An arginine on a surface loop marks the site on this target, a bacterial endonuclease. Around it lie acidic side chains, a helix face with an exposed asparagine and valine, and a second loop bearing an isoleucine. The binder is a 93-residue minibinder. Every structure and binding effect described here is a computational prediction, with no experimental measurement behind it.

Target sequence: MAAKAHETEIVKAVLDRYPRSYAQMLGIDLGKNTPAPLFQWLVCALLMSARISADKAQEAAKALFDAGWTTPDKMAATSWEERVKVLNENGYARYDESTARYLADTLDLLDKNYGGDLRRLRDDAGRSPSEERKRLKAFKGIGETGADIFFREVQRAWEEHYPFCDARAAKAAESLGLPADGESLAELAGGRQALPRLLTGLVRTDLDKAKDDILKAAA

Starting binder: DEEETEEELEERVFRRMDRLQRAFFRYYRRGGSENLRKARMYLYLMKNYARSYLEDDDDEEDEEEDESINSDVRRDIREFYEYLMREAEEALQ

Computed backbone of the complex, before any changes:
Amino acid sequence: MAAKAHETEIVKAVLDRYPRSYAQMLGIDLGKNTPAPLFQWLVCALLMSARISADKAQEAAKALFDAGWTTPDKMAATSWEERVKVLNENGYARYDESTARYLADTLDLLDKNYGGDLRRLRDDAGRSPSEERKRLKAFKGIGETGADIFFREVQRAWEEHYPFCDARAAKAAESLGLPADGESLAELAGGRQALPRLLTGLVRTDLDKAKDDILKAAA
Amino acid sequence: DEEETEEELEERVFRRMDRLQRAFFRYYRRGGSENLRKARMYLYLMKNYARSYLEDDDDEEDEEEDESINSDVRRDIREFYEYLMREAEEALQ
């Protein structure tokens, strides 16, 4: 019980410092399991898959959505040049041309195979986590890292993944003295709706080198 | 498949900047206000691209990026960028 109480204090400190997941910070409501938020989160997973900081990827994602490109149809109506310009101007210049192409490829595959609706990917995969991951990785630019980022948050709505803890989040949990398995972290976080916030906060603690601050706050 | 060397990185960056400058001249030579606006856009794209390699403090810290580039490569990129910009700016006079 003493170890559990300490773990609870560490989790509280993490959530006090990082109260929202990346999807929440961007206003992407994945809990409703509707097509537009799922598309928006796929775009974020793509941007976060490149060798660029999570903050710059978030800035770029916000810029794409602020331009009004919040659904597959709206983004498909844009030109490569328009997408390059937004990416270039918003922290993503190093990969602007390739990412603009990958977005078009993503839109084509999403339309062709799933009618613009990622819930069809889930259904076609028979709600199998491994088949969903395989199909997600068919999108250009989505590898294991992008899939991990996507499912970290989508488990809020796609319960067959819950409780999912990717390797990046697991490593961050271990560094803070927390358990690294999904079931233990889900219990500490308070359930399926809360787990993505904790996992995001753990990863951000590591990225910001805030471990000592968190541990001090938990004391 | 092979890990990119510093020379290969430099060549890739130079190719991109050169292509952007060529796009500038292509639209500049077509003439007219819309083409001039587009030409200026390509210089702006080149500026931001070069900045991603030349302003290393924010882009290179703690990321699993393609490691910070060495100072000789950064200098080469800066010199080529300044050369390309100077040519474009002279045309715009």
């Amino acid at each position: 019980m003493a170890a559990k109480a300490h773990e609870t204090e560490i989790v509280k400190a993490v959530l006090d410092r990082y109260p929202r997941s990346y999807a929440q910070m961007l206003g992407i409501d994945l809990g409703k399991n509707t097509p537009a938020p799922l598309f928006q989160w796929l775009v974020c997973a793509l941007l976060m898959s490149a060798r660029i900081s999570a903050d710059k990827a978030q800035e770029a994602a916000k810029a794409l959505f602020d331009a009004g490109w919040t659904t597959p149809d709206k983004m498909a109506a844009t030109s490569w040049e328009e997408r390059v310009k937004v990416l270039n101007e918003n922290g993503y210049a190093r990969y602007d041309e390739s990412t603009a192409r990958y977005l078009a490829d993503t839109l084509d595959l999403l339309d062709k195979n799933y009618g613009g609706d990622l819930r069809r990917l889930r259904d076609d995969a028979g709600r199998s986590p491994s088949e969903e991951r395989k199909r997600l990785k068919a999108f250009k630019g989505i590898g294991e890292t992008g899939a991990d980022i996507f499912f970290r948050e989508v488990q809020r709505a796609w319960e067959e993944h819950y409780p999912f803890c990717d390797a990046r989040a697991a490593k961050a949990a271990e560094s803070l003295g927390l358990p690294a398995d999904g079931e233990s972290l889900a219990e500490l976080a308070g359930g399926r709706q809360a787990l993505p916030r904790l996992l995001t906060g753990l990863v951000r603690t590591d990225l910001d080198k805030a471990k000592d601050d968190i541990l001090k706050a938990a004391a | 498949d092979e890990e990119e060397t510093e020379e290969e990185l430099e060549e890739r960056v130079f190719r991109r900047m050169d292509r952007l400058q060529r796009a500038f001249f292509r639209y500049y030579r077509r003439g007219g206000s819309e083409n001039l606006r587009k030409a200026r856009m390509y210089l702006y794209l080149m500026k931001n691209y070069a900045r991603s390699y030349l302003e290393d403090d924010d882009d290179e810290e703690d990321e699993e990026e393609d490691e910070s580039i060495n100072s000789d490569v950064r200098r080469d990129i800066r010199e080529f960028y300044e050369y390309l910009m100077r040519e474009a700016e002279e045309a715009l006079q």

At the start, Arg16 and Arg19 on the binder's first helix pair with the target's acidic patch at Asp96 and Glu97. The second helix runs past target Glu81, Val84, Asn88 and Glu89 to that loop arginine, Arg94, and is followed by a long acidic loop. Each step makes one or two swaps in the binder and is compared with the reference, the best design up to that point.

## Step 1: Leu45

Phenylalanine goes in place of Leu45, a second-helix residue that packs on target Val84 and Asn88 and makes a backbone hydrogen bond to Asn88. For this variant, predicted binding stays about the same, and the reference stands. The ring keeps those contacts and also reaches target Lys85. Either large hydrophobic side chain seems able to cover this patch.

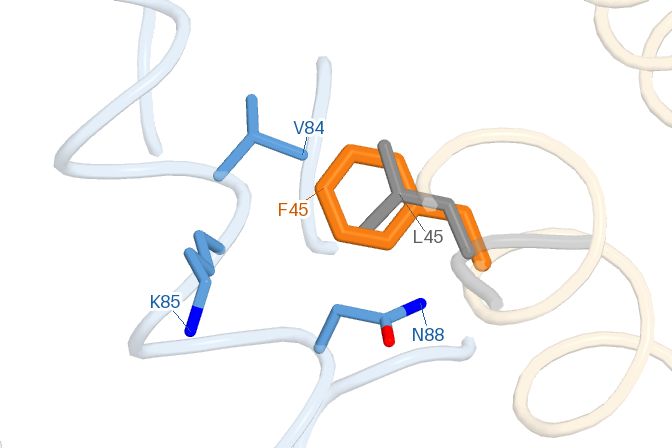
Phenylalanine in place of Leu45 beside target Val84, Lys85 and Asn88, with the old side chain gray, the new one orange and target residues blue. The close-ups each come from a single predicted structure, whose polar contacts are dashed; the description keeps to bonds found in a majority of the models.

## Step 2: Tyr49

Lysine goes in place of Tyr49, which lies against target Arg94 one helical turn further on. Of the two designs, the better predicted binder is the reference, so the swap is dropped. The variant has no reliable placement on the target. An aromatic ring offers arginine a flat, electron-rich surface, and losing that surface is a likely cost, perhaps compounded by lysine's like charge.

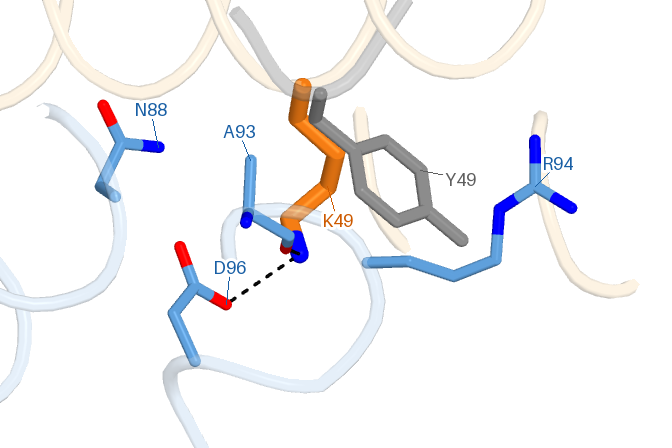
Lysine in place of Tyr49, with target Asn88, Ala93, Arg94 and Asp96.

## Step 3: Tyr27 and Asp59

Arginine goes in place of Tyr27 on the first helix, and glutamate in place of Asp59 in the loop. Neither old residue touches the target consistently. With these swaps, the modelled binder holds the target about as firmly, and neither is kept. The new side chains also find no lasting partner, which probably explains the indifference.

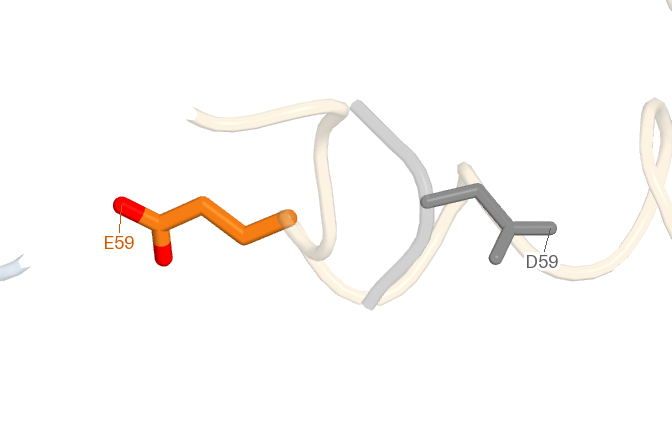
Glutamate in place of Asp59, with the old binder laid onto the new pose and no target residue near enough to draw.

## Step 4: Ser52

Tyrosine goes in place of Ser52, a second-helix residue hydrogen-bonded to target Arg94 through backbone. Under this swap, the interface is expected to weaken, and serine stays. The variant's docking is too uncertain to read contacts from. A backbone bond requires close approach, so a bulky ring may simply not fit here.

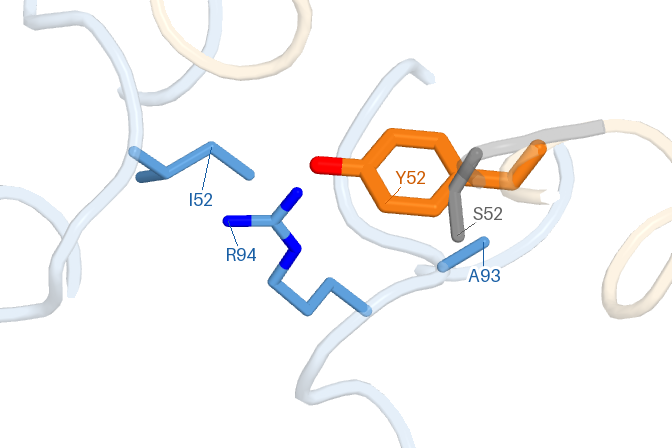
Tyrosine in place of Ser52, with target Ile52, Ala93 and Arg94.

## Step 5: Tyr42

Valine goes in place of Tyr42, which hydrogen-bonds from the second helix to target Glu81. Introduced into this binder, the swap impairs predicted binding and is set aside. No dependable pose emerges. Valine has neither the reach nor the hydroxyl to engage the carboxylate, and its branched shape is less comfortable in a helix. Either could matter.

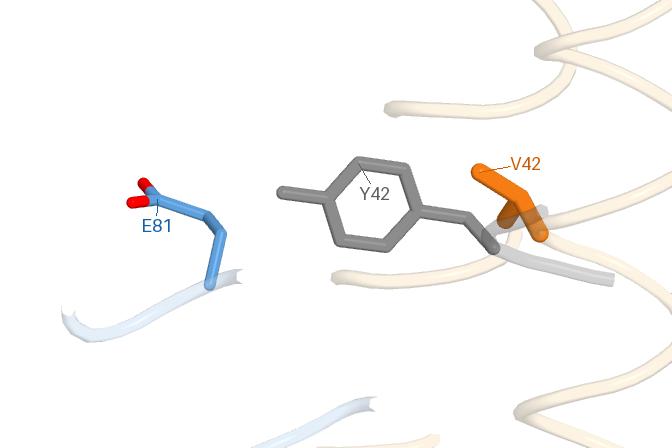
Valine in place of Tyr42, with target Glu81.

## Step 6: Asn48

Isoleucine goes in place of Asn48, which both packs against and hydrogen-bonds to the target's Asn88. For this variant, predicted binding deteriorates, so the starting design remains the reference. The complex cannot be modelled with confidence. Two amides can trade hydrogen bonds, whereas isoleucine would probably cover the target's amide without satisfying it.

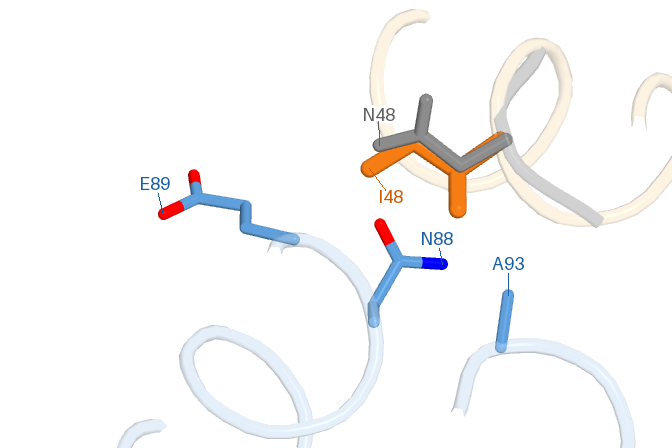
Isoleucine in place of Asn48, laid onto the earlier pose, with target Asn88, Glu89 and Ala93.

## Step 7: Arg16 and Glu65

Lysine goes in place of Arg16, and glycine in place of Glu65. The arginine forms salt bridges with target Asp96 and Glu97 and packs on Glu97, while the loop glutamate only brushes target Arg51, Ile52 and Ser53. Of the two designs, the better predicted binder is the variant, which becomes the reference with both swaps.

Lys16 keeps the Asp96 bridge and the Glu97 packing, loses the Glu97 bridge, and adds a hydrogen bond to the backbone of target Ala93. Gly65 bonds backbone to backbone with target Ile52, plausibly because glycine lets the two loops draw close. The credit cannot be divided between the swaps.

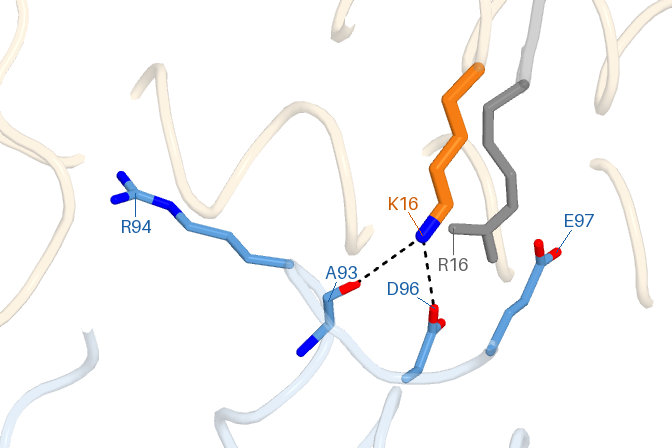
Lysine in place of Arg16, with target Ala93, Arg94, Asp96 and Glu97.

## Step 8: Tyr44 and Leu45

Tryptophan goes in place of Tyr44, which rests on target Glu89, and alanine in place of Leu45, which covers target Val84 and Asn88. With this pair, the binder is predicted to hold the target less firmly, and both swaps are discarded. Its position on the target becomes uncertain. Alanine may leave the hydrophobic patch bare, or tryptophan may crowd the interface, and this step cannot separate the two.

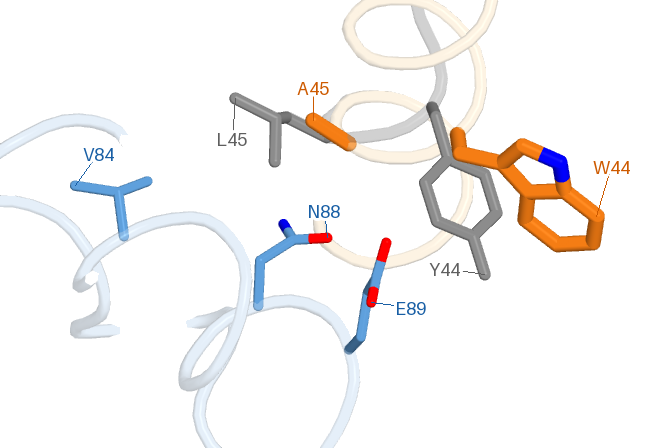
Tryptophan in place of Tyr44 and alanine in place of Leu45, with target Val84, Asn88 and Glu89.

## Step 9: Asp66

Valine goes in place of Asp66, a loop residue that hydrogen-bonds to the backbone of target Ser53 and packs against target Lys56 in a salt bridge. Under this swap, the computed interface becomes much stronger, and the variant is the new reference.

Val66 packs on target Ile52 and Ser53. Binder Glu60 takes over the packing and salt bridge with target Lys56, and binder Asp62 pairs with target Lys209. The loop thus appears to gain a hydrophobic foothold while its other acids supply the charge pairing.

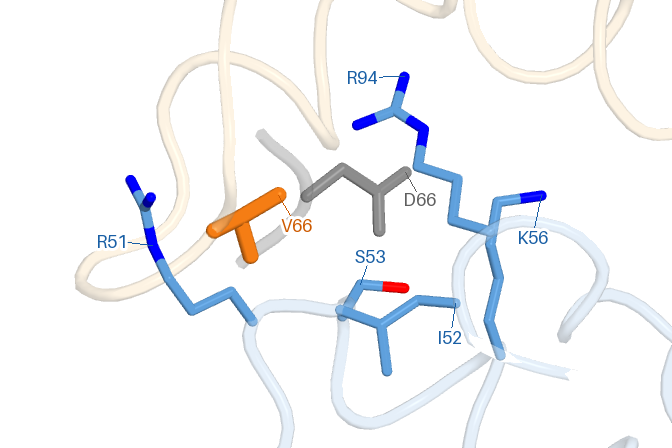
Valine in place of Asp66, with target Arg51, Ile52, Ser53, Lys56 and Arg94.

## Step 10: Lys16

Phenylalanine goes in place of Lys16, which bridges to target Asp96 and packs on Glu97. Introduced here, the swap severely impairs predicted binding, and lysine is retained.

The ring packs on target Trp80, Asp96 and Glu97 but cannot form a salt bridge. Binder Arg19 gains packing on target Trp80, and binder Met41 and Leu45 on target Lys85. Meanwhile the second helix loses its Leu45 packing on target Val84, its Asn48 packing on target Asn88 and its Ser52 bond to target Arg94. A positive charge at 16 seems to help keep the whole binder seated.

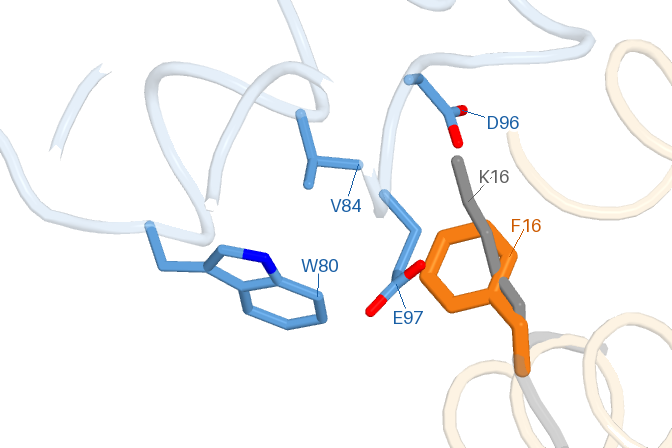
Phenylalanine in place of Lys16, with the old binder laid onto the new pose, beside target Trp80, Val84, Asp96 and Glu97.

## Step 11: Tyr49

Serine goes in place of Tyr49, the ring lying on target Arg94. For this variant, predicted binding deteriorates sharply, and the reference is unchanged. The model settles on no trustworthy arrangement. Since neutral serine and charged lysine both fare poorly here, the missing ring is a better common explanation than charge repulsion.

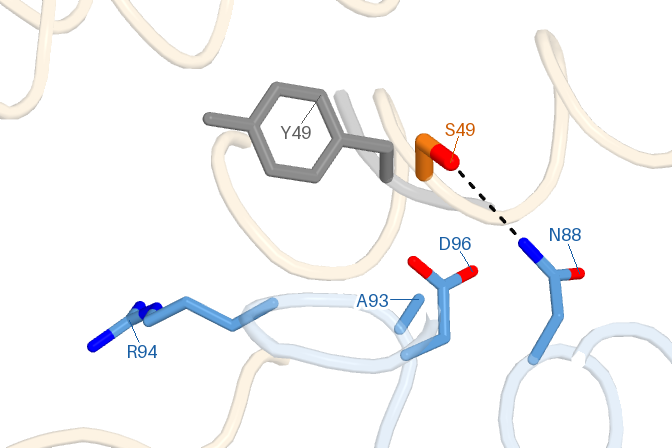
Serine in place of Tyr49, with target Asn88, Ala93, Arg94 and Asp96.

## Step 12: Tyr44

Threonine goes in place of Tyr44, which packs on target Glu89. Of the two designs, the better predicted binder is the variant, and it takes over as the reference. Thr44 only grazes target Asn88 and Glu89, so new contacts do not explain the gain. Less bulk may let the helix settle more easily, an idea consistent with the tryptophan variant but not established by it.

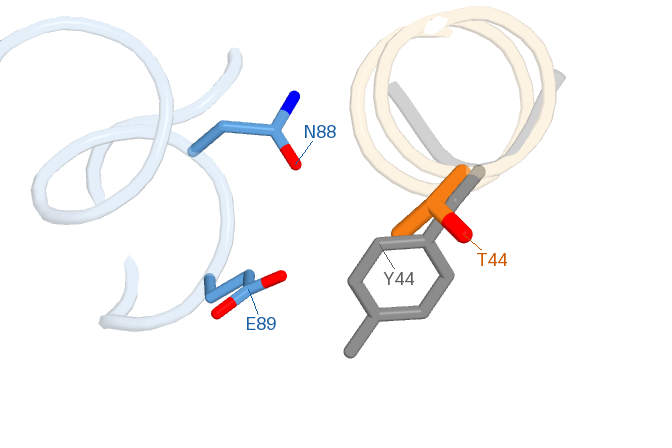
Threonine in place of Tyr44, with target Asn88 and Glu89.

## Step 13: Leu45 and Glu60

Lysine goes in place of Leu45, and alanine in place of Glu60. The leucine packs on target Val84 and Asn88, while the glutamate packs on target Ser53 and Lys56 and bridges to Lys56. With these swaps, the modelled binder holds the target far less firmly, and neither is carried forward.

Lys45 keeps the packing and backbone bond at target Asn88 but loses Val84. Ala60 makes no lasting contact, and binder Lys16 stops packing on target Glu97. A charged side chain probably suits the valine patch poorly, though this step alone cannot assign the loss.

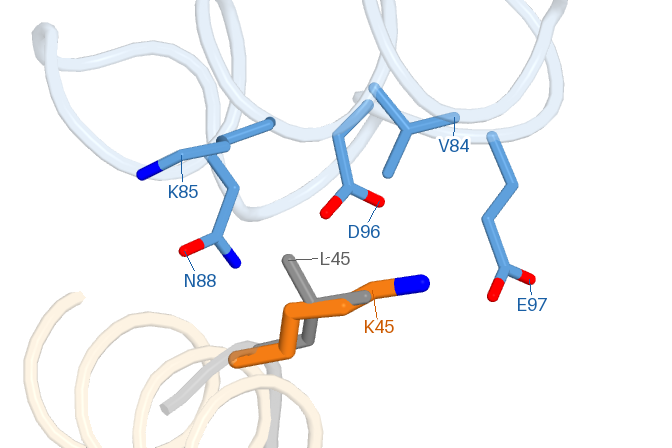
Lysine in place of Leu45, with target Val84, Lys85, Asn88, Asp96 and Glu97.

## Step 14: Asp62

Glutamate goes in place of Asp62, which in the current reference makes only glancing contact with target Lys209. Under this swap, the predicted interface is neither clearly stronger nor weaker, and the reference stands. The longer side chain does form a salt bridge with Lys209. Such a pair on a flexible loop may barely repay the cost of shedding water and fixing the side chains.

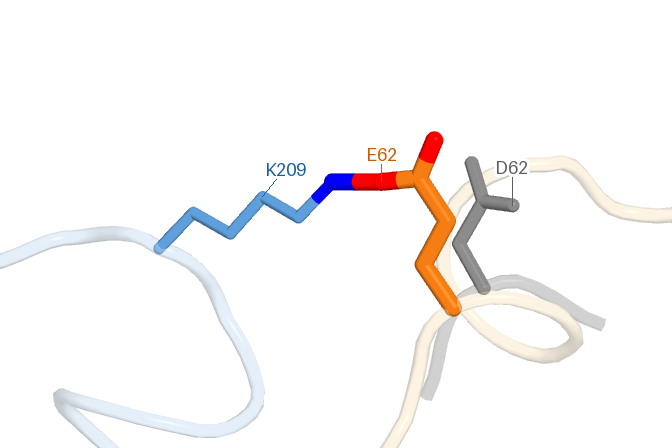
Glutamate in place of Asp62, with target Lys209.

## Step 15: Glu60 and Glu64

Aspartate goes in place of Glu60, and leucine in place of Glu64. Glu60 contacts target Ser53 and Lys56, while Glu64 bridges to target Arg168 but sits near the like charge of target Asp206. Introduced together, the swaps have little effect on predicted binding and are not kept.

The pose shifts. Asp60 only skims target Leu207 and Lys209, and Leu64 packs on target Ser49, Ala50, Arg51 and Thr145. Binder Asp62 gains contacts with target Arg51 and Ile52, while binder Glu63 loses those with target Ser53, Ala54 and Leu207. The loop seems to trade one arrangement for another of similar worth.

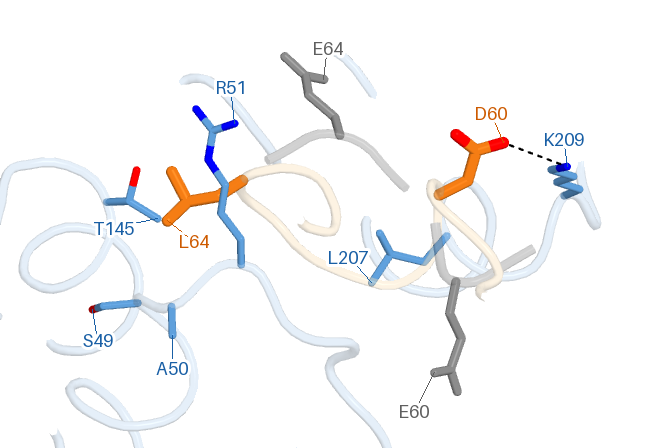
Aspartate in place of Glu60 and leucine in place of Glu64, with the old binder laid onto the new pose, among target Ser49, Ala50, Arg51, Thr145, Leu207 and Lys209.

## Step 16: Lys38

Tyrosine goes in place of Lys38, a second-helix residue that bridged to target Glu81 at the start but now hardly reaches it. For this variant, predicted binding persists essentially unchanged, and lysine stays. Tyr38 has no consistent target contact, so the position appears peripheral in this pose.

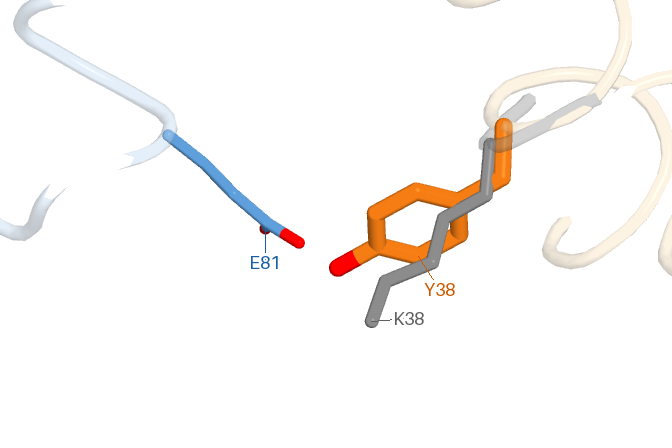
Tyrosine in place of Lys38, with target Glu81.

## Step 17: Glu60

Glutamine goes in place of Glu60, which packs on target Ser53 and forms the salt bridge with target Lys56. Of the two designs, neither is clearly the better predicted binder, and the reference is kept. Gln60 holds none of those contacts, so the bridge looks dispensable. That makes lysine at 45 the likelier source of the loss in step 13, although alanine at 60 is never tested alone.

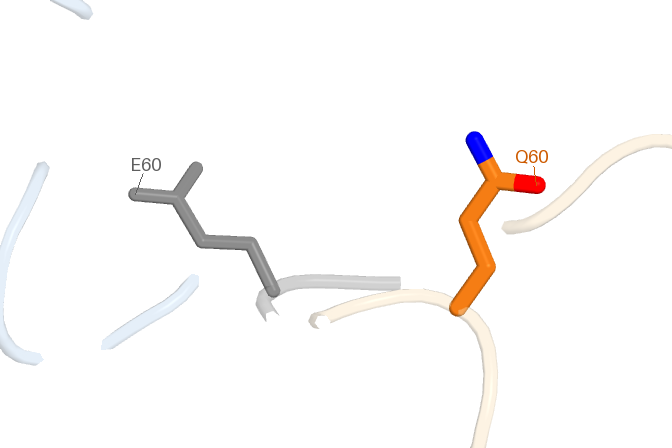
Glutamine in place of Glu60, with the old binder laid onto the new pose and no target residue within drawing range.

## Step 18: Asp62

Glycine goes in place of Asp62, the loop residue just touching target Lys209. With this swap, the binder is predicted to hold the target more firmly, and the variant becomes the reference.

Gly62 itself only brushes target Ile52, Ser53, Ala54, Arg168 and Leu207. Its neighbour Glu63 leaves target Ser53 and Ala54 to pack on Ile149 and bridge to Arg152, despite the nearby negative charge of target Asp166. Binder Glu60 loses its packing on target Lys56. Given that glutamate at 62 made little difference, the benefit probably comes from backbone freedom that lets the loop resettle.

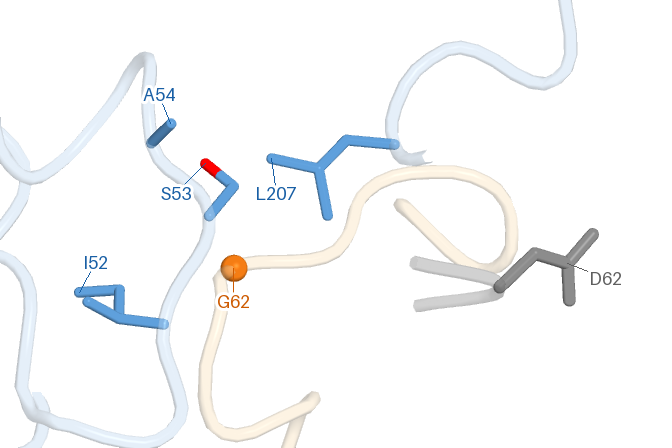
Glycine in place of Asp62, with target Ile52, Ser53, Ala54 and Leu207.

## The resulting design

The best design overall carries Lys16, Thr44, Gly62, Gly65 and Val66. It is predicted to bind far better than the start, with a confidently modelled interface.

Final binder: DEEETEEELEERVFRKMDRLQRAFFRYYRRGGSENLRKARMYLTLMKNYARSYLEDDDDEEGEEGVESINSDVRRDIREFYEYLMREAEEALQ

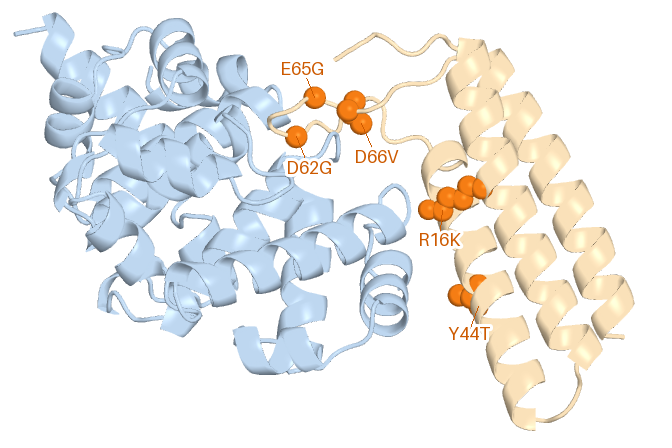
The whole final complex, with the target pale blue, the binder pale orange and the side chains that differ from the start as orange spheres.

On the first helix, the predictions favor positive side chains at 16 and 19, facing target Asp96 and Glu97. On the second, they favor Tyr42 bonding to target Glu81, leucine or phenylalanine at 45 over target Val84, and Asn48 against target Asn88, with threonine preferred to tyrosine at 44. Target Arg94 is held by the ring of Tyr49, with a small residue at 52 and the untested Tyr53 alongside.

In the loop, the predictions favor valine at 66, beside the target loop around Ile52, and glycine at 62. Glycine at 65 may also help, though it was introduced only together with Lys16. In the final model, binder Glu63 pairs with target Arg152, Glu64 bonds to target Thr145, and Glu67 engages target Arg94 and Tyr95. Salt bridges from positions 38, 60 and 62 seem to add little.

The predictions argue against losing the ring at 49, putting an aromatic at 16 or 52, or replacing the hydrogen-bonding side chains at 42 and 48 with aliphatic ones. Less certainly, since both came in paired swaps, they also disfavor a tiny or charged residue at 45.